# An antibody Fv against a Microviridae nonstructural protein

An arginine at the very end of the target chain marks one edge of this binding site, which extends across helices, strands and loops. The target is a nonstructural protein from unclassified Microviridae, and the binder is an antibody Fv. All structures and outcomes here are computed, not measured, and real binding may differ.

Target: MKHAVFSVRDTCVGSFLLPMFFQNGAAAVRALGDAVNRPDKDNNFHQHPEHYQLYRVGDFDDETGMLESQVPEFLVDCQSLVR

Starting design: VH: QVQLVESGGGLVKPGGSLRLSCAASGFSFRKHWMNWVRQAPGKGLEWVGRINTKMFNYTTDHAAPVKGRFAISRDDSENTLYLQMNSLKTEDTAVYYCTTAIWQLIDGGYTFSMVWGQGTMVTVSS VL: DIQMTQSPSSLSASVGDRVTITCRAGQSVSDDLNWYQQKPGKAPKLLIYAADDLGSGVPSRFSGSGSGTDFTLTISSLQREDFATYYCQQIYSLWSFGGGTKVEIK

Numbering is sequential along each chain, and antibody residues are labelled heavy or light. Each variant is built on, and compared with, the best design so far, called the incumbent.

## Variant 1: heavy L105I

Heavy Leu105, in CDR-H3, rests against the target's terminal Arg83. Is the L105I variant expected to bind worse?

Prediction: Yes, worse. Isoleucine touches target Leu81 instead, and new light-chain contacts do not compensate. Branching nearer the backbone may make it a poorer fit against the arginine.

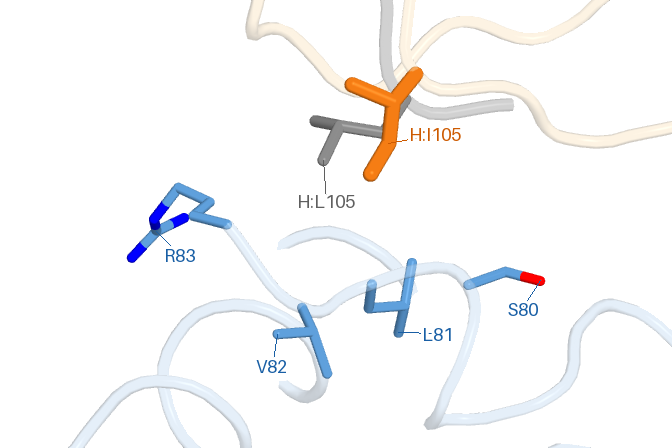
Heavy L105I near target Leu81 and Arg83, with the old side chain gray, the new one orange and target residues blue. Only one of the repeated predictions is pictured each time, with dashes for its possible hydrogen bonds; the discussion ignores those that don't recur across predictions.

## Variant 2: heavy L105G

This mutation removes the leucine side chain that meets target Arg83. Does the model have L105G binding more tightly or more loosely than the incumbent?

Prediction: More loosely. Glycine only grazes target Ser80. Both replacements give up Arg83, which suggests that this contact is worth keeping.

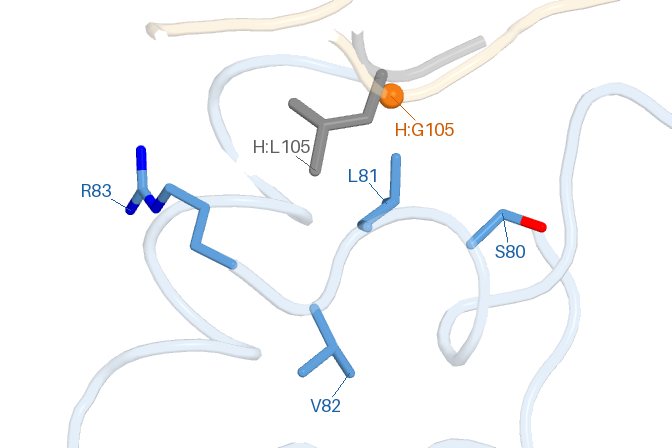
Heavy L105G near target Ser80, Leu81 and Arg83.

## Variant 3: heavy F56H / light S30K

Heavy Phe56, in CDR-H2, lies against target Tyr55, Val71 and Pro72. Light Ser30, in CDR-L1, brushes target Lys2 and Gln23. Does F56H/S30K leave the target more firmly bound in the model?

Prediction: No, far less firmly, and no reliable binding position emerges. Histidine may be too polar for that hydrophobic patch, or the new lysine may repel target Lys2. The two effects cannot be separated.

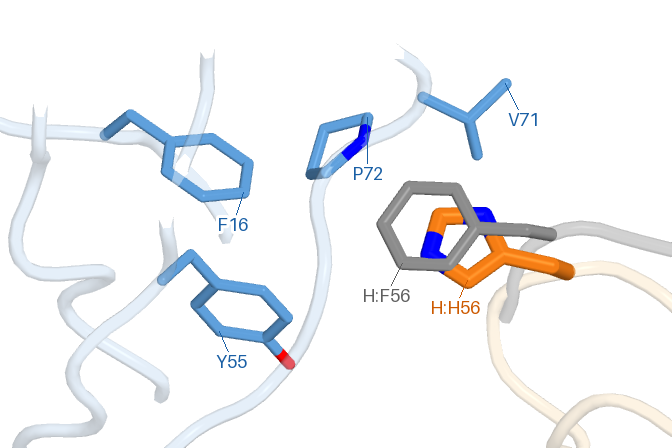
Heavy F56H near target Tyr55, Val71 and Pro72.

## Variant 4: heavy Y110V

Heavy Tyr110, in CDR-H3, covers target Val29, Arg30, Gly33 and Leu81, and hydrogen-bonds to Asn37, Arg83 and the Leu81 backbone. Is Y110V predicted to bind worse?

Prediction: Yes, worse. Valine reaches only target Val29. It is probably too short to span this helical surface, although the hydrogen bonds disappear along with the ring.

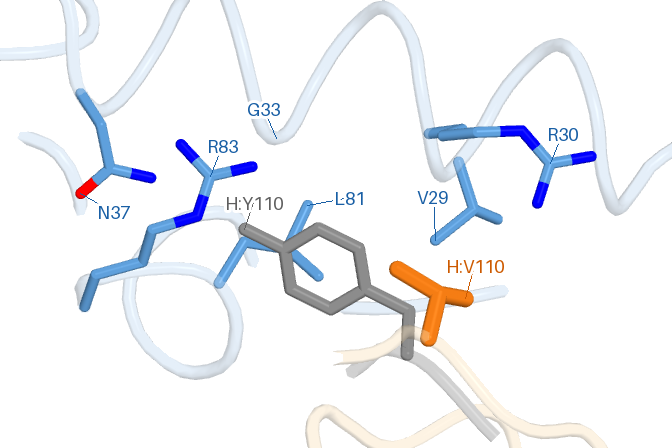
Heavy Y110V near target Val29, Arg30, Gly33, Asn37, Leu81 and Arg83.

## Variant 5: heavy K31I/W103E

Heavy Lys31, in CDR-H1, touches target Phe74 and forms a salt bridge with Asp77. Heavy Trp103, in CDR-H3, nestles among target Gly25, Ala26, Val29, Leu75 and Val76. Should we expect K31I/W103E to bind more tightly or more loosely?

Prediction: Much more loosely, with no dependable placement on the target. Glutamate in a nonpolar hollow is a plausible cause, but isoleucine also rules out the salt bridge, so neither mutation can take the blame alone.

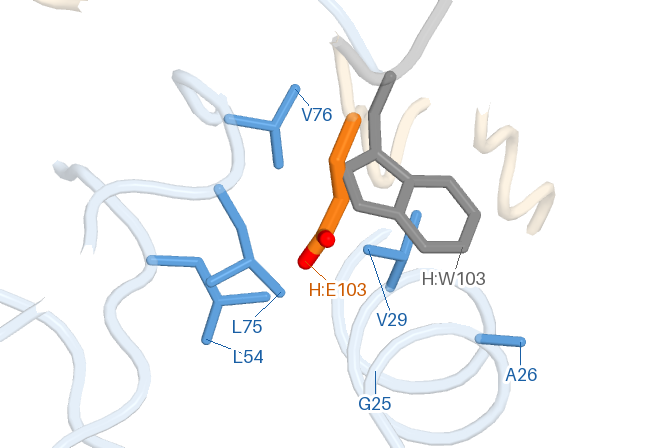
Heavy W103E, overlaid on the incumbent's pose, near target Gly25, Ala26, Val29, Leu75 and Val76.

## Variant 6: heavy A101S

Heavy Ala101, in CDR-H3, has no consistent contact with the target. Is A101S expected to hold the target more firmly?

Prediction: Yes, more firmly, and it becomes the incumbent. Serine just reaches target Glu73. Light Asp31 gains contact with target Asn24, while heavy Phe56 loses target Tyr55. A hydroxyl may suit the nearby acid, but these contacts do not clearly explain the gain.

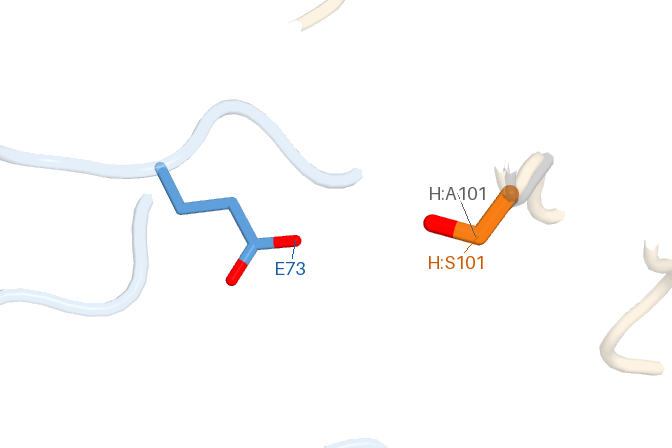
Heavy A101S near target Glu73.

## Variant 7: heavy M55L / light D31T

Heavy Met55, in CDR-H2, now touches target Arg9, Phe16 and Tyr55. Light Asp31, in CDR-L1, hydrogen-bonds to target Asn24. Is M55L/D31T predicted to bind worse?

Prediction: No, better, and both mutations carry forward. Leucine keeps only target Arg9, but heavy Phe56 regains target Tyr55. Threonine preserves the Asn24 bond and also leans on target Gln23, while the backbone of light Tyr92 bonds to target Arg56. Either mutation could be improving the fit.

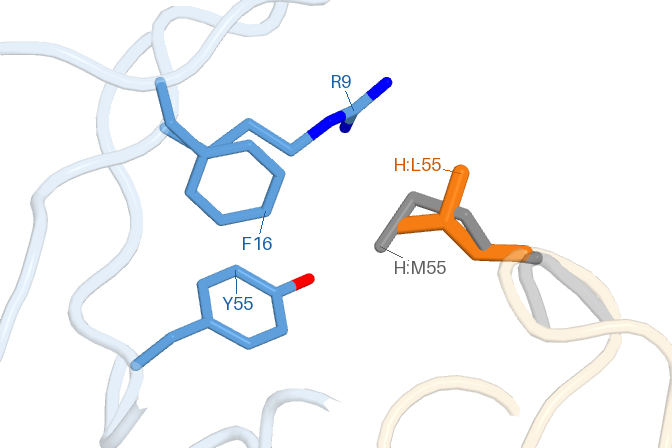
Heavy M55L near target Arg9, Phe16 and Tyr55.

## Variant 8: heavy Q104E

Heavy Gln104, in CDR-H3, makes no lasting contact with the target. Does the model have Q104E binding more tightly or more loosely?

Prediction: Neither; it binds about as well, and the incumbent stays. Glutamate also finds no partner, which probably makes its charge unimportant. The backbone bond from light Tyr92 to target Arg56 disappears without evident cost.

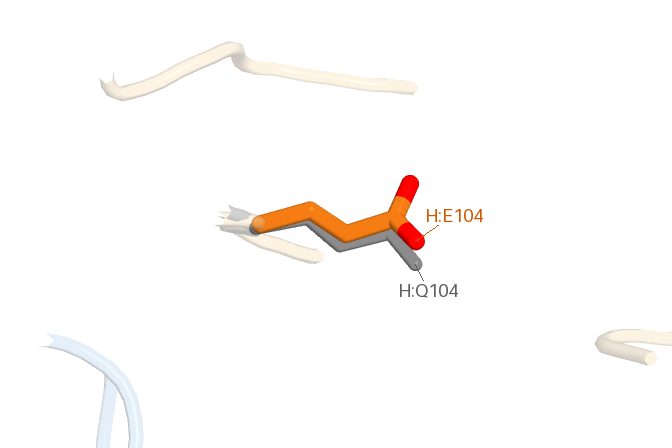
Heavy Q104E, with no target residue close enough to draw.

## Variant 9: heavy W33R

Heavy Trp33, in CDR-H1, lies against target Val71 and Glu73 and hydrogen-bonds to the Pro72 backbone. Does W33R leave the target more firmly bound in the model?

Prediction: Yes, more firmly, and it becomes the incumbent. Arginine forms a salt bridge with target Glu73 and bonds to the Val71 backbone, while heavy Asn52 comes to rest on that valine. An acid flanked by backbone carbonyls probably suits a positively charged hydrogen-bond donor better than a large ring.

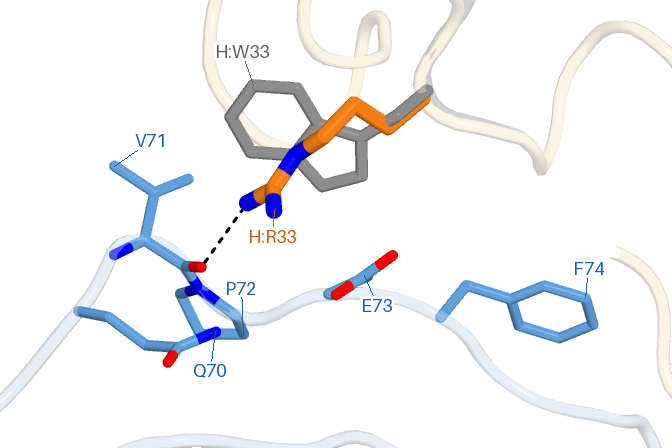
Heavy W33R near target Val71, Pro72 and Glu73.

## Variant 10: heavy H32N

Heavy His32, in CDR-H1, sits against target Phe74. Is H32N expected to bind worse?

Prediction: Yes, worse. Asparagine scarcely reaches the phenylalanine. Heavy Asn52 also loses target Val71, and light Tyr92 its bond to target Arg56. A small amide seems a poor substitute for a ring against this aromatic residue.

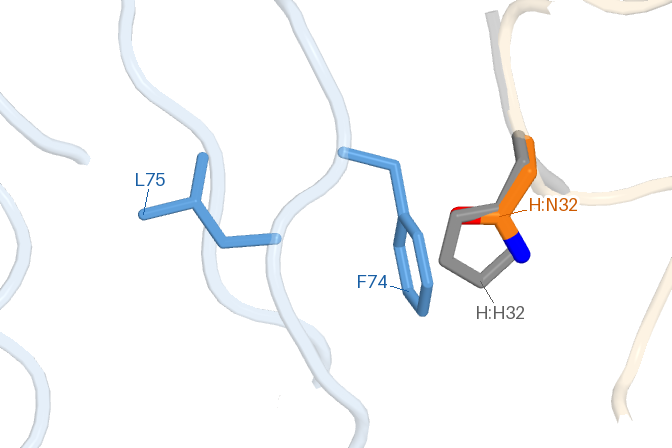
Heavy H32N near target Phe74 and Leu75.

## Variant 11: light Y92L

Light Tyr92, in CDR-L3, touches target Lys2 and Asp59, hydrogen-bonds to Asp59, and bonds to Arg56 through its own backbone. Should we expect Y92L to bind more tightly or more loosely?

Prediction: Neither; it binds about as well and is not kept. Leucine only skims those residues and target Gln70. The tyrosine's polar contacts may be worth little more than the contacts with water they replace.

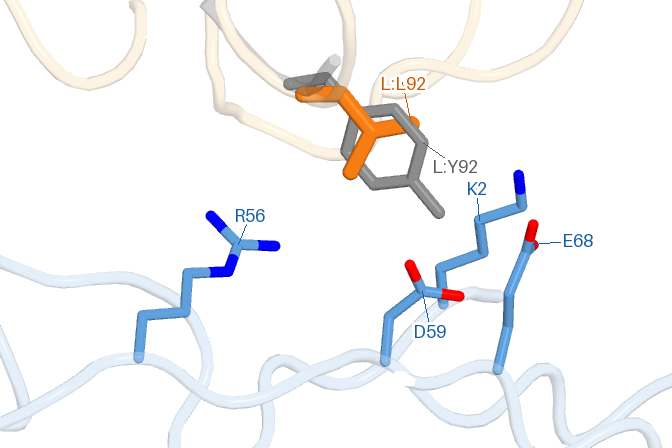
Light Y92L near target Lys2, Arg56 and Asp59.

## Variant 12: heavy L55H/L105F

Heavy Leu55 touches target Arg9, and heavy Leu105 touches target Arg83. Is L55H/L105F predicted to hold the target more firmly?

Prediction: No, far less firmly. Histidine makes only glancing contact with target Arg9 and Phe16, while phenylalanine still meets Arg83. Light Tyr92 loses its contacts with target Lys2 and Arg56. Weaker packing at heavy 55 or extra bulk at heavy 105 could be responsible.

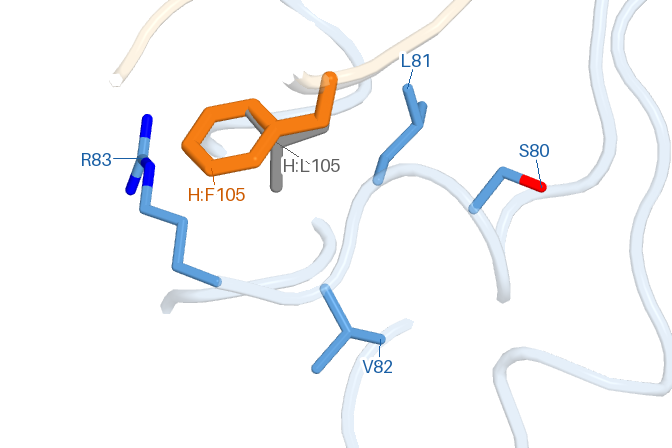
Heavy L105F near target Ser80, Leu81 and Arg83.

## Variant 13: heavy K31S/L105F

Heavy Lys31 touches target Phe74 and pairs with Asp77, while heavy Leu105 rests on target Arg83. Is K31S/L105F expected to bind worse?

Prediction: Yes, much worse. Serine keeps target Phe74 but loses the salt bridge. Phenylalanine touches target Leu81 and Arg83 and makes a backbone-to-backbone bond with Ser80, yet heavy Asn52 and light Tyr92 each lose a contact. L105F appears in two large predicted losses, which makes it suspect, but it is never tested alone.

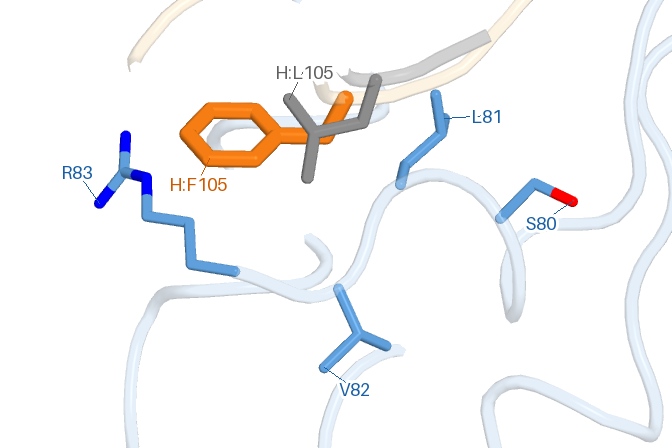
Heavy L105F beside target Ser80, Leu81, Val82 and Arg83.

## Variant 14: heavy Y110F

Heavy Tyr110 covers target Val29, Arg30, Gly33 and Leu81, and now hydrogen-bonds to Asn37, Arg83 and the Gly33 backbone. Does the model have Y110F binding more tightly or more loosely?

Prediction: Neither; it binds about as well, so tyrosine stays. Phenylalanine loses the hydrogen bonds but covers the same surface and rests against target Arg83. Together with Y110V, this suggests that the ring matters more than the hydroxyl.

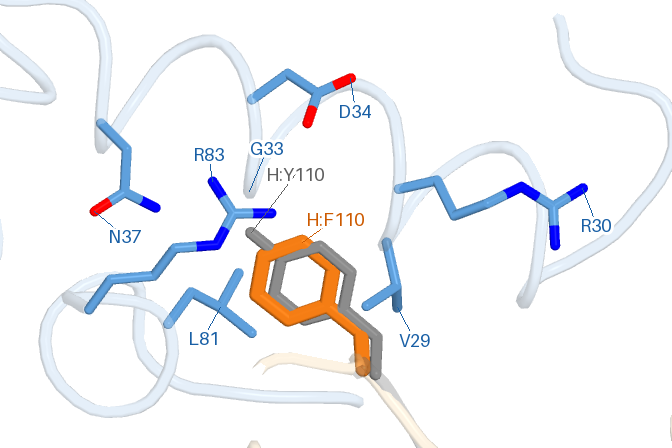
Heavy Y110F near target Val29, Arg30, Gly33, Asn37, Leu81 and Arg83.

## Variant 15: heavy H32Y/T53P

Heavy His32 sits against target Phe74, while heavy Thr53, in CDR-H2, has no regular target contact. Is H32Y/T53P expected to hold the target more firmly?

Prediction: Yes, more firmly, and both mutations are kept. Tyrosine stays against target Phe74, and proline makes no steady contact. Heavy Lys31 packs less closely against target Asp77 but retains the salt bridge. A larger ring or a stiffer loop might help, though the contacts do not settle which.

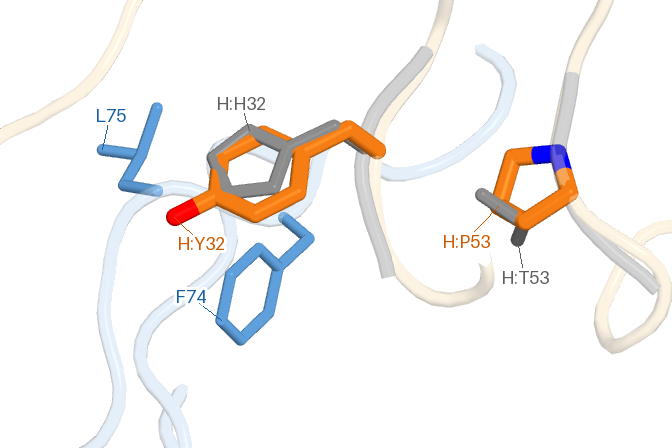
Heavy H32Y/T53P with target Phe74 and Leu75.

## What the target wants from a binder

The best design is variant 15, carrying heavy H32Y/W33R/T53P/M55L/A101S and light D31T. It is predicted to bind far better than the start, with a confidently modelled interface.

Final design: VH: QVQLVESGGGLVKPGGSLRLSCAASGFSFRKYRMNWVRQAPGKGLEWVGRINPKLFNYTTDHAAPVKGRFAISRDDSENTLYLQMNSLKTEDTAVYYCTTSIWQLIDGGYTFSMVWGQGTMVTVSS VL: DIQMTQSPSSLSASVGDRVTITCRAGQSVSTDLNWYQQKPGKAPKLLIYAADDLGSGVPSRFSGSGSGTDFTLTISSLQREDFATYYCQQIYSLWSFGGGTKVEIK

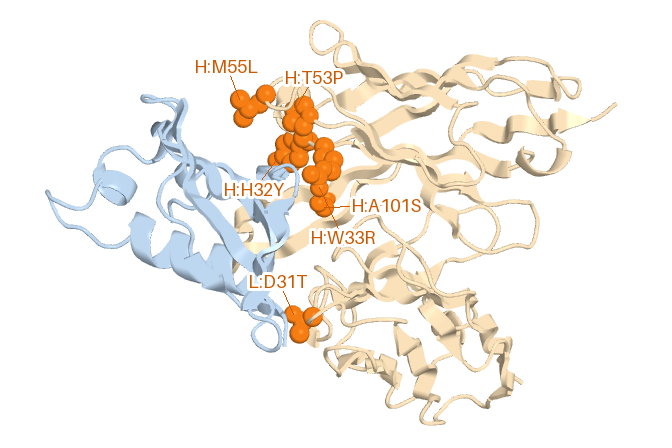
The final complex, with the target pale blue, the binder pale orange and side chains that differ from the start as orange spheres.

Along the target's strand, the predictions favor arginine at heavy 33 for Glu73 and a ring at heavy 32 for Phe74. At the helical end, they favor tyrosine or phenylalanine at heavy 110, and leucine at heavy 105 against target Arg83.

They also support keeping heavy Trp103 and Phe56 on their hydrophobic patches and heavy Lys31 beside target Asp77, although these are only changed in pairs. Heavy Ser101 helps for unclear reasons, while heavy Leu55, heavy Pro53 and light Thr31 arrive in favorable pairs. Heavy 104 tolerates glutamate, and light 92 tolerates leucine.

The predictions argue against shrinking the rings at heavy 32 and 110 or putting isoleucine or glycine at heavy 105. More tentatively, they discourage phenylalanine at heavy 105, losing the charge at heavy 31, and polar side chains at heavy 55, 56 and 103.